Q: The target is a bacterial DUF4258 domain-containing protein: MIQKSIEQYEVVESIMSGEIIEEYPQDKYSPSCLIYGKTRAGRELHVQVSLPPKVVVITTYPPNPDEWIDGRIRRPK

The starting binder is a nanobody: QLQLVESGGGLVQAGGSMRLSCAASRNIENVSVGWHRQAPGKQRELVAKILIGITGYADSVKGRFTISRDNTKNTVYLQMNSLKVEDTAVYYCAAKYSGVPNDYWGQGTQVTVSS

Here is the predicted structure of the unmutated complex.
Amino acid sequence: MIQKSIEQYEVVESIMSGEIIEEYPQDKYSPSCLIYGKTRAGRELHVQVSLPPKVVVITTYPPNPDEWIDGRIRRPK
Amino acid sequence: QLQLVESGGGLVQAGGSMRLSCAASRNIENVSVGWHRQAPGKQRELVAKILIGITGYADSVKGRFTISRDNTKNTVYLQMNSLKVEDTAVYYCAAKYSGVPNDYWGQGTQVTVSS
């Protein structure tokens, strides 16, 4: 199965509409957070970003419904 | 509770510049903050947003407006350049914490651009 790639403009759009849904202050490389947002086309994305002073996108992916309720609430295991 | 207070609005001639401030009562470093505006008879629209140092703008203001944050003062700014009469509106700052059902809104500050 080929997963649809995520374009840079989609990441920007999702951050603009987004909200922080989890924080990872103890990330072993650098503190980070997880942003939930939607592109203008309605594609739901998670974007993990490092926190200031150097903000970079660590990873981005569509939320897995087996792991997340409505893309925002992590399902208990 | 987070409180937001806007300031800096007023009357300015077209082509002019103005800087709005949104002072927060507590740290907003990891909080999404946006500037919205509402012109008479129109719906409120987001014009600029800052989230953890990443900024975004509405097409109508891109290249003219700049949002920034000073975390030492818990303050978010909107620098507005090359102002047009159509920028006339009440400008509001708003903040969103994850998991909170309602946004926090300031009282608004009037910006009037005269020709």

A: Structures and binding outcomes alike are computed predictions, not measurements.

Q: The first mutation is N30Y, in the binder's CDR1. The start has no reliable pose, so N30 has no assignable contacts. Is this a gain, a loss or neutral for binding?

A: Neutral, as predicted. The variant has no reliable pose either, and the start remains the reference, the best design so far.

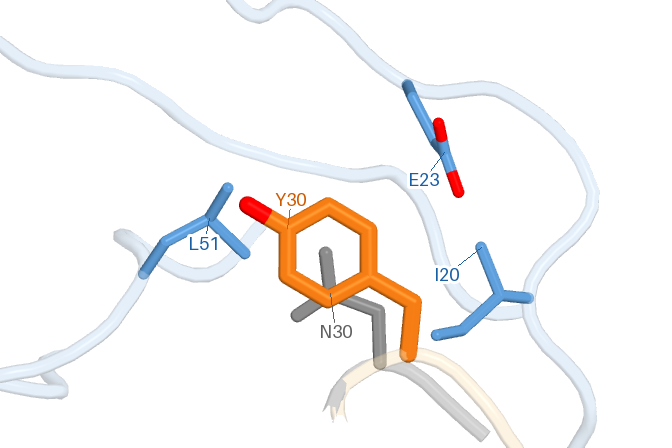
N30Y is shown with the old side chain in gray, the new one in orange, and target I20, E23 and L51 in blue. The close-ups each come from a single predicted structure, whose polar contacts are dashed; the description keeps to bonds found in a majority of the models.

Q: N30I+T55I+S98F changes a residue in each CDR, again with no known prior contacts. True or false: this variant and the reference bind about equally?

A: False; the variant is predicted to bind better and becomes the reference. Binder F98 lies against target I20 and E23, while binder I55 grazes target V12 and binder I30 finds no stable partner. The aromatic ring is a plausible contributor, but this round cannot separate the three mutations.

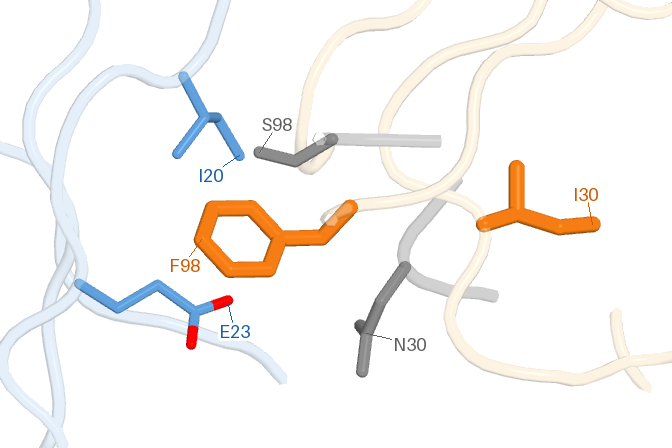
S98F and N30I appear with target I20 and E23, the old binder overlaid on the new pose.

Q: In CDR2, binder I54 rests on target I15 and V49. Would I54F make a stronger or a weaker candidate?

A: Much stronger, the predictions suggest, and it becomes the reference. F54 keeps both partners and reaches target V57, so the larger ring probably fills this hydrophobic patch better. Elsewhere, binder V31 now meets target L51, and binder K96 gains contact with target I20 and a salt bridge to target E23.

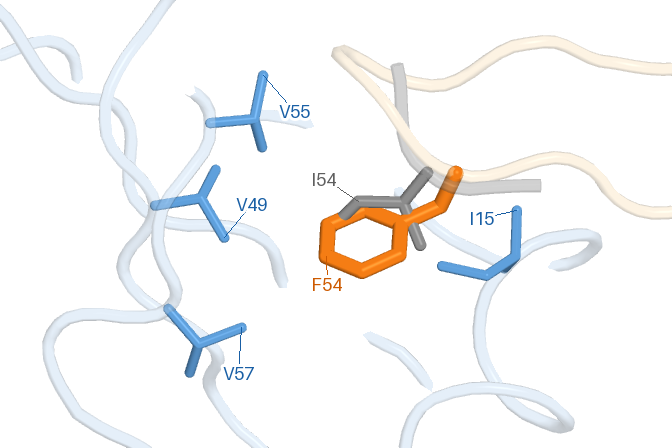
I54F is shown with target I15, V49, V55 and V57.

Q: Binder F98, in CDR3, now sits against target E23, P25, P31, C33 and L51. How does reverting it with F98S rate?

A: Harmful to predicted binding, so F98 stays. Serine hydrogen-bonds to target E23, but that apparently cannot replace the ring's broad packing. Binder V31 also loses target L51, and the salt bridge from binder K96 breaks.

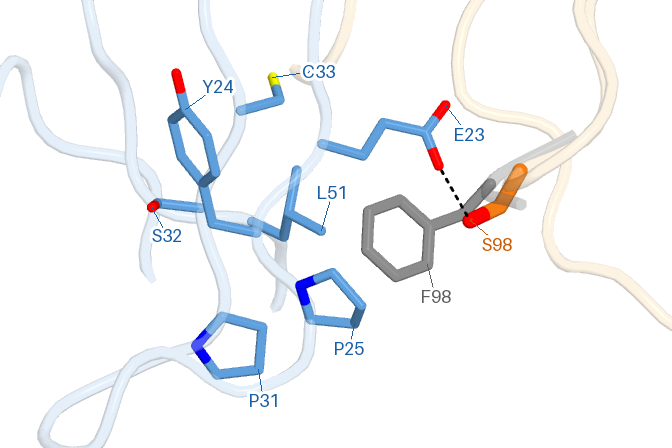
F98S is shown with target residues including E23, P25, P31, C33 and L51.

Q: Binder P101, also in CDR3, has no consistent contact with the target. Is P101R a gain, a loss or neutral?

A: Computed to be neutral, and the reference is unchanged. Arginine finds no lasting partner either, which may be why such a different side chain matters so little.

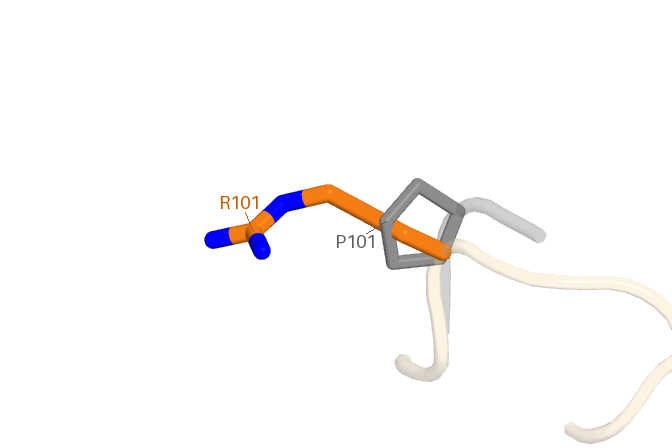
P101R is shown with no target residue near enough to draw.

Q: Next is I52L+F98G+G99L. Binder I52, in CDR2, contacts target C33, V49, L51 and V55. In CDR3, F98 covers the patch around target P25, and G99 makes a backbone hydrogen bond to target E23. Is it true that variant and reference bind about equally?

A: No; the variant is predicted to bind far worse and is dropped. The pose moves, with binder L52 on target I20, P52 and V55, binder G98 just brushing target I20, and binder L99 on target I21. Losing the ring probably contributes, given F98S, but no mutation's share is isolated.

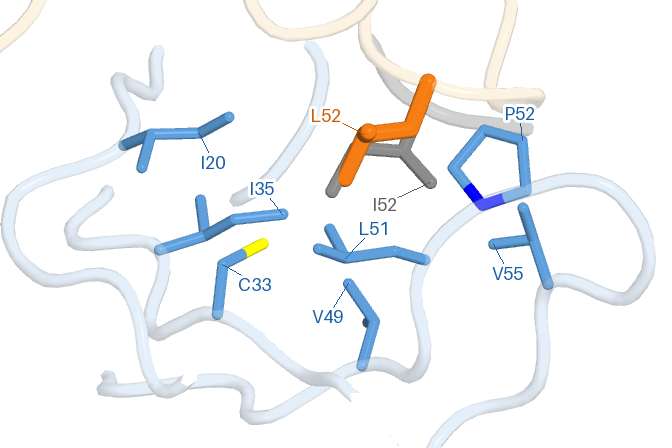
I52L is shown with target residues including I20, C33, V49, L51, P52 and V55.

Q: Binder K49, in CDR2, hydrogen-bonds to the backbone of target I15, M16 and G18 and leans on the first two. Is K49E a stronger or a weaker candidate?

A: Much weaker by prediction, with no dependable pose, so K49 stays. Lysine can donate hydrogen bonds to backbone carbonyls. Glutamate cannot, and its negative charge is probably unwelcome beside those oxygens.

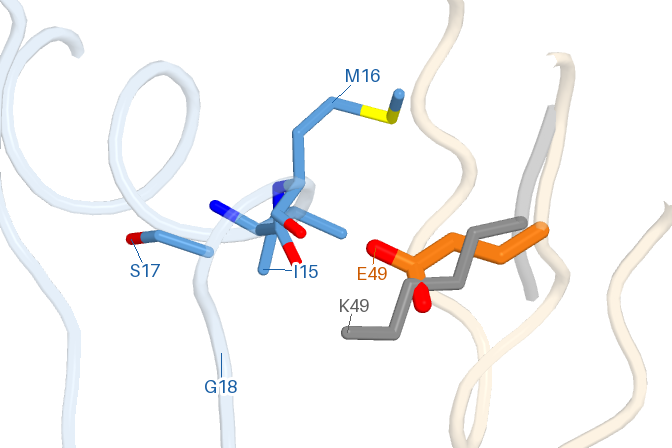
K49E is overlaid on the earlier pose beside target I15, M16, S17 and G18.

Q: How does G99L rate alone, replacing the CDR3 glycine that has a backbone hydrogen bond to target E23?

A: Beneficial in the predictions, and it joins the reference. L99 retains the bond and adds packing against target E23 and P25, although binder K96 loses its contact with target I20. Leucine seems to cover surface that glycine leaves bare, a benefit that was not visible in the triple mutant.

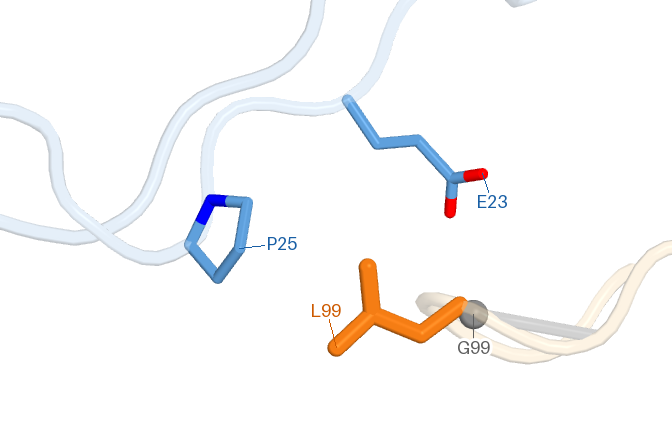
G99L is shown with target E23 and P25.

Q: Binder I30, in CDR1, has no stable target partner. Would you label I30L a gain, a loss or neutral?

A: A large predicted loss, so I30 stays. L30 reaches target I20 and E23, but the binder repositions. Its V31 leaves target I20 and L51, and its framework L46 leaves target M16. The new contacts may come at the expense of a better overall arrangement.

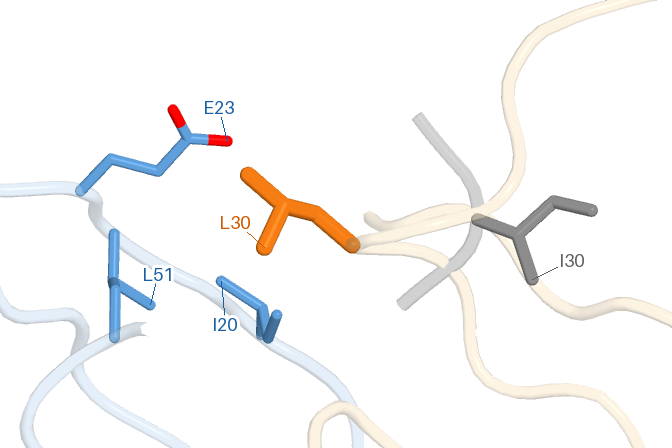
I30L appears with target I20, E23 and L51, the old binder overlaid on the new pose.

Q: Binder G53, in CDR2, only grazes target V55. True or false: G53F binds about as well as the reference?

A: False; modelled binding is far worse, and glycine is kept. F53 contacts target P52 and V55, but binder L46 loses target M16, and binder K49 loses its hydrogen bond and packing with target I15. Bulk here may lever the other side of the interface away.

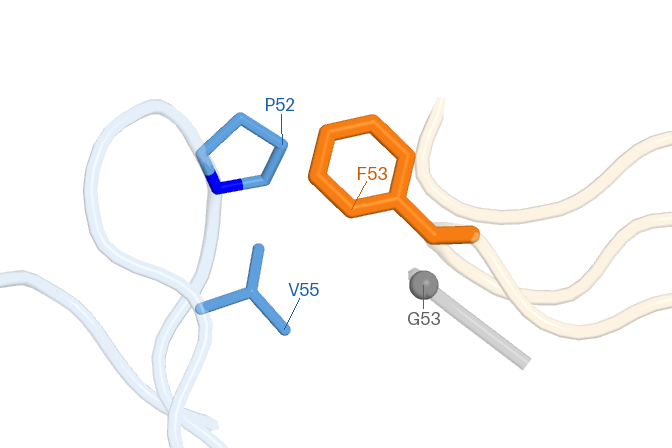
G53F is shown with target P52 and V55.

Q: The binder's own L51, in CDR2, nestles against target I15, G18, I20 and I35. Would L51I be stronger or weaker?

A: It is expected to be much weaker and is not adopted. Isoleucine holds only target I20 and I35, while binder L46 and K49 lose contacts with target M16 and I15, respectively. Both side chains are hydrophobic and equal in size, so branching closer to the backbone probably spoils the fit.

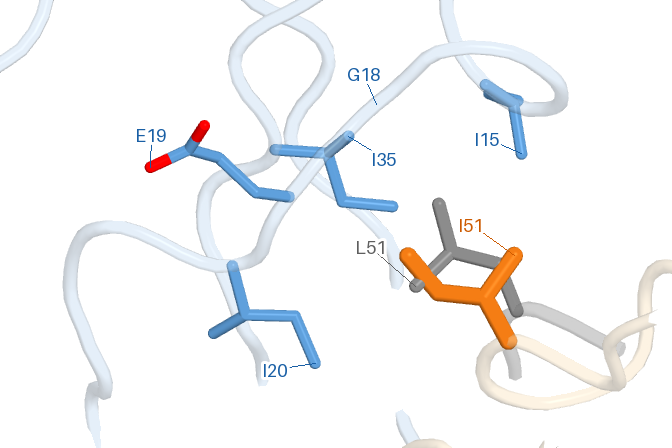
L51I is shown with target I15, G18, E19, I20 and I35.

Q: Back at binder G53, with its light touch on target V55, how do you rate G53R?

A: Very harmful, according to the predictions, so the reference stands. There is no trustworthy pose from which to read contacts. Together with G53F, this suggests that the loop needs glycine's small size or its backbone freedom.

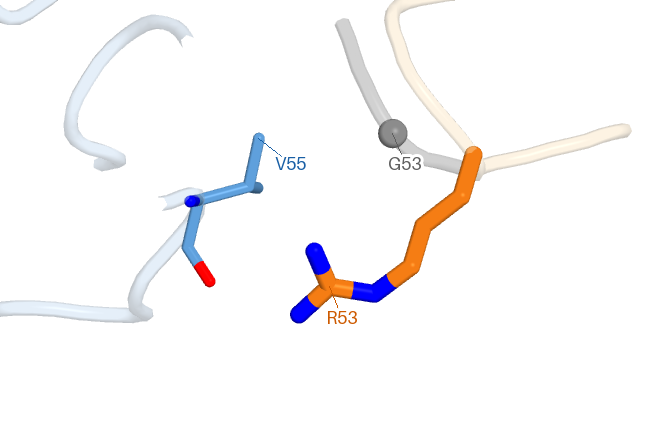
G53R is overlaid on the earlier pose beside target V55.

Q: Consider V31F+K96R+F98G. Binder V31, in CDR1, contacts target I20 and L51. In CDR3, K96 pairs with target E23, and F98 lies over the patch around target P25. Gain, loss or neutral?

A: A large computed loss, and none of it is kept. Binder F31 has no consistent partner, binder R96 forms its salt bridge with target E19 instead, and binder G98 only skims target I20 and E23. Binder L99 also loses its backbone hydrogen bond. The hold around target E23 appears to unravel, though no single mutation can be blamed.

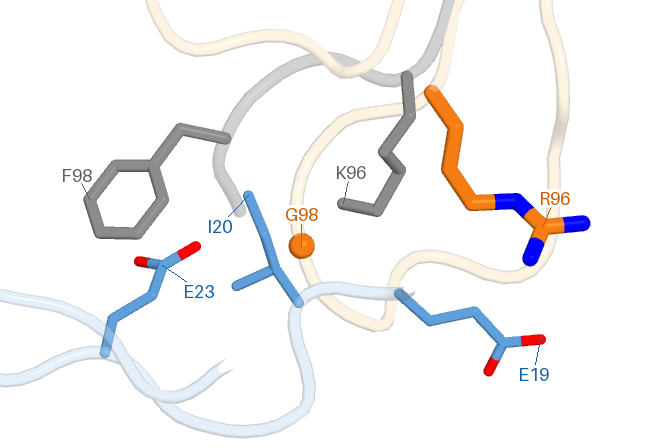
F98G and K96R appear with target E19, I20 and E23, the old binder overlaid on the new pose.

Q: Binder L99 lies against target E23 and P25 and has a backbone hydrogen bond to the former. Suppose I claim that L99H binds about as well as the reference. True or false?

A: False; it is predicted to bind far worse, so L99 stays. Histidine still contacts target E23, but the hydrogen bond, the contact with target P25 and binder K96's salt bridge all disappear. A rigid, polar ring may disturb a loop arrangement that both glycine and leucine allow.

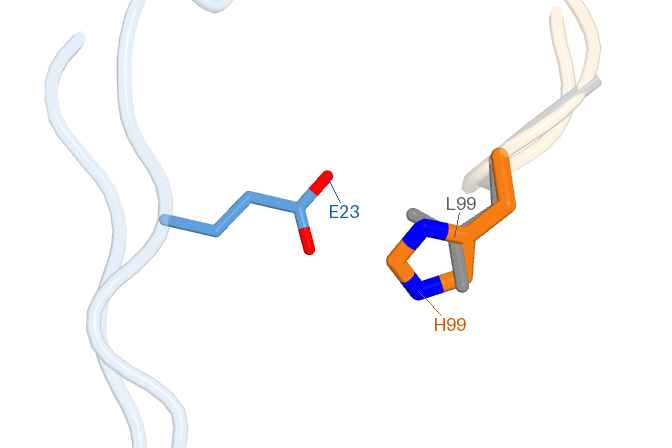
L99H appears with target E23, the old binder overlaid on the new pose.

Q: F98S comes up again, now beside binder L99. The ring still contacts target E23, P25, P31, C33 and L51. Is the variant stronger or weaker?

A: Much weaker in the predictions, with no reliable pose, and F98 is retained. The neighboring leucine apparently cannot stand in for the ring.

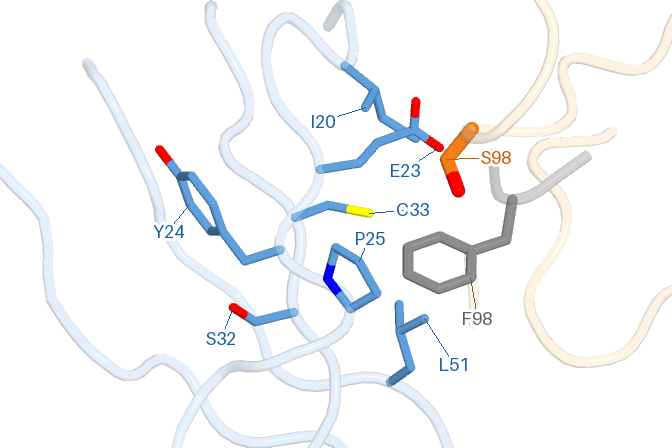
F98S is overlaid on the earlier pose with target residues including I20, E23, P25, C33 and L51.

Q: How does L51K+Y97R+F98Y rate? Binder L51 contacts target I15, G18, I20 and I35. In CDR3, Y97 brushes target E23, and F98 occupies its patch around target P25.

A: Very harmful to modelled binding, so the reference holds. Binder K51 hydrogen-bonds to the backbone of target I15 and G18, while binder K49 loses its bond to target I15. Binder R97 has no stable partner, and binder Y98 meets target I20, E23 and L51 but misses P25, P31 and C33. The two lysines may compete for one site, and the hydroxyl may displace the ring, but these effects are not separated.

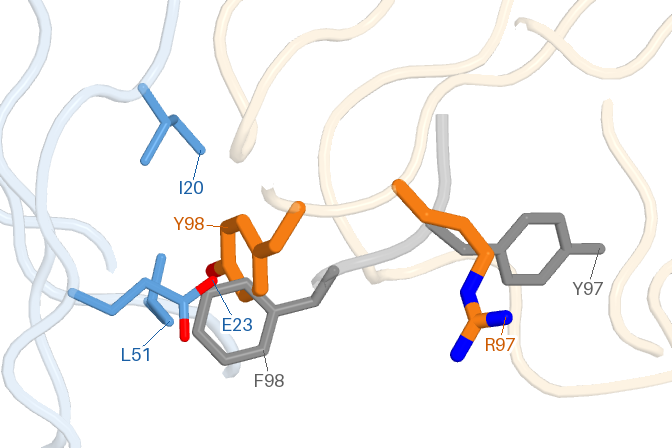
F98Y and Y97R appear with target I20, E23 and L51, the old binder overlaid on the new pose.

Q: Binder K49 still bonds to the backbone of target I15, M16 and G18 and rests against that isoleucine. Is K49T a gain, a loss or neutral?

A: A large predicted loss, without a dependable pose, so lysine stays. Threonine is uncharged, so repulsion cannot explain both this and K49E. The site probably needs lysine's reach and its positively charged, hydrogen-bonding tip.

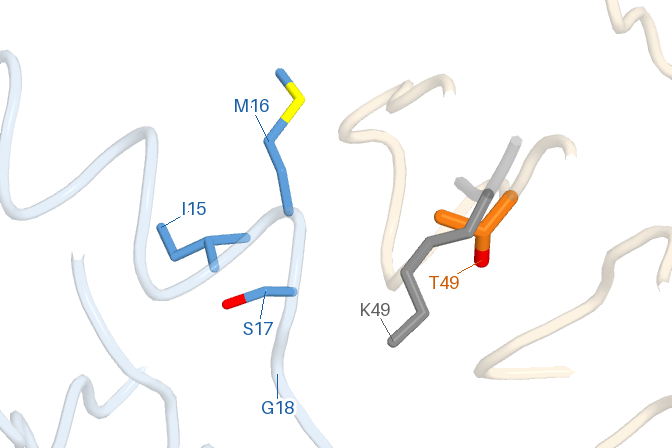
K49T is shown with target I15, M16, S17 and G18.

Q: S32I+G53A+G56A alters binder residues with only glancing contacts: S32 in CDR1 with target I20, and in CDR2, G53 with target V55 and G56 with target I15 and M16. True or false: binding stays about the same?

A: False; predicted binding is far worse, and the variant is set aside. With no reliable pose, contacts cannot explain why. All three side chains grow, so crowding is possible, but its source is unresolved.

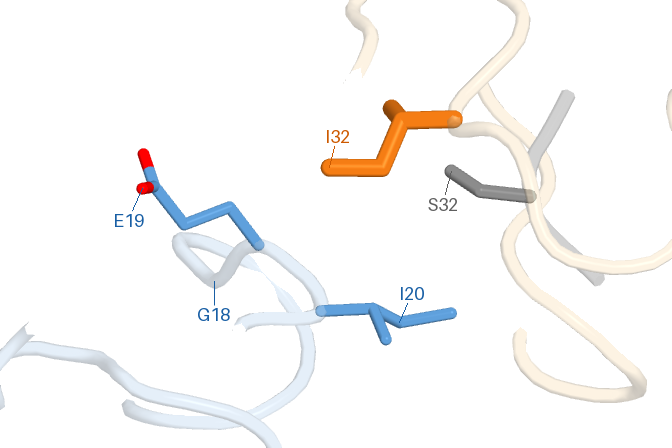
S32I is shown with target G18, E19 and I20.

Q: F98G alone replaces the binder's ring that sits against target E23, P25, P31, C33 and L51. Would that be a stronger or a weaker candidate?

A: Much weaker, as computed, so F98 stays. Glycine makes no lasting contact, binder V31 loses target I20 and L51, and binder K49 loses its bond to target I15. New contacts, such as binder E29 with target P52, do not appear to compensate. As with serine, removing the ring seems to unsettle the wider interface.

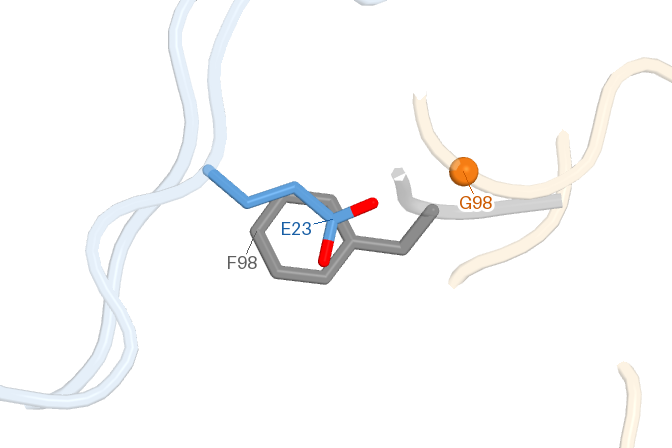
F98G appears with target E23, the old binder overlaid on the new pose.

Q: Which design comes out best overall?

A: The one carrying N30I+I54F+T55I+S98F+G99L. It is predicted to bind far better than the start, with a confidently modelled interface. Its sequence is: QLQLVESGGGLVQAGGSMRLSCAASRNIEIVSVGWHRQAPGKQRELVAKILIGFIGYADSVKGRFTISRDNTKNTVYLQMNSLKVEDTAVYYCAAKYFLVPNDYWGQGTQVTVSS

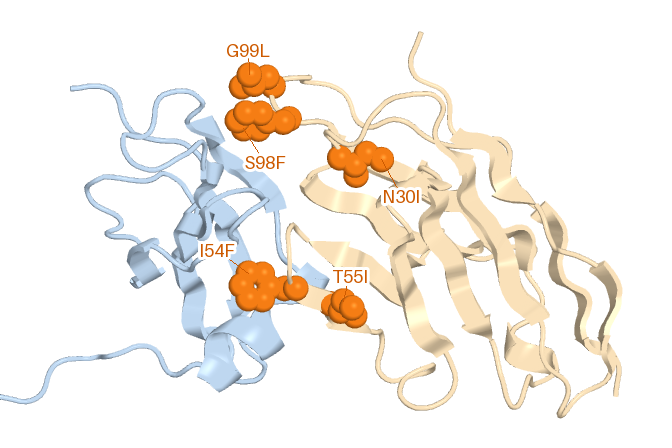
The final complex shows the target in pale blue and the binder in pale orange, with side chains that differ from the start as orange spheres.

Q: What does this target want from a binder?

A: The predictions favor closely fitted hydrophobic side chains supported by a few polar anchors. In the binder's CDR2, that means leucine at 51 against target I15, I20 and I35, and phenylalanine at 54, which in the final complex meets target V11, I15 and V49. Binder I52 adds packing around target V49 and V55, and position 49 needs lysine to bond to the backbone of target I15, M16 and G18.

In CDR3, they favor phenylalanine at 98 across target E23, P25, P31, C33 and L51, with leucine at 99 against target E23 and P25. Binder K96 forms a salt bridge with target E23, binder V31 and L46 extend the packing, and framework D59 pairs with target R40, although binder K62 puts a like charge nearby. None of these supporting residues is tested alone.

The predictions argue against replacing binder K49, removing the ring at 98, adding bulk at 53 or putting histidine at 99. Even swapping leucine and isoleucine at binder positions 30 and 51 is costly, so shape appears to matter as much as hydrophobicity. New contacts are favored when they leave the existing anchors in place.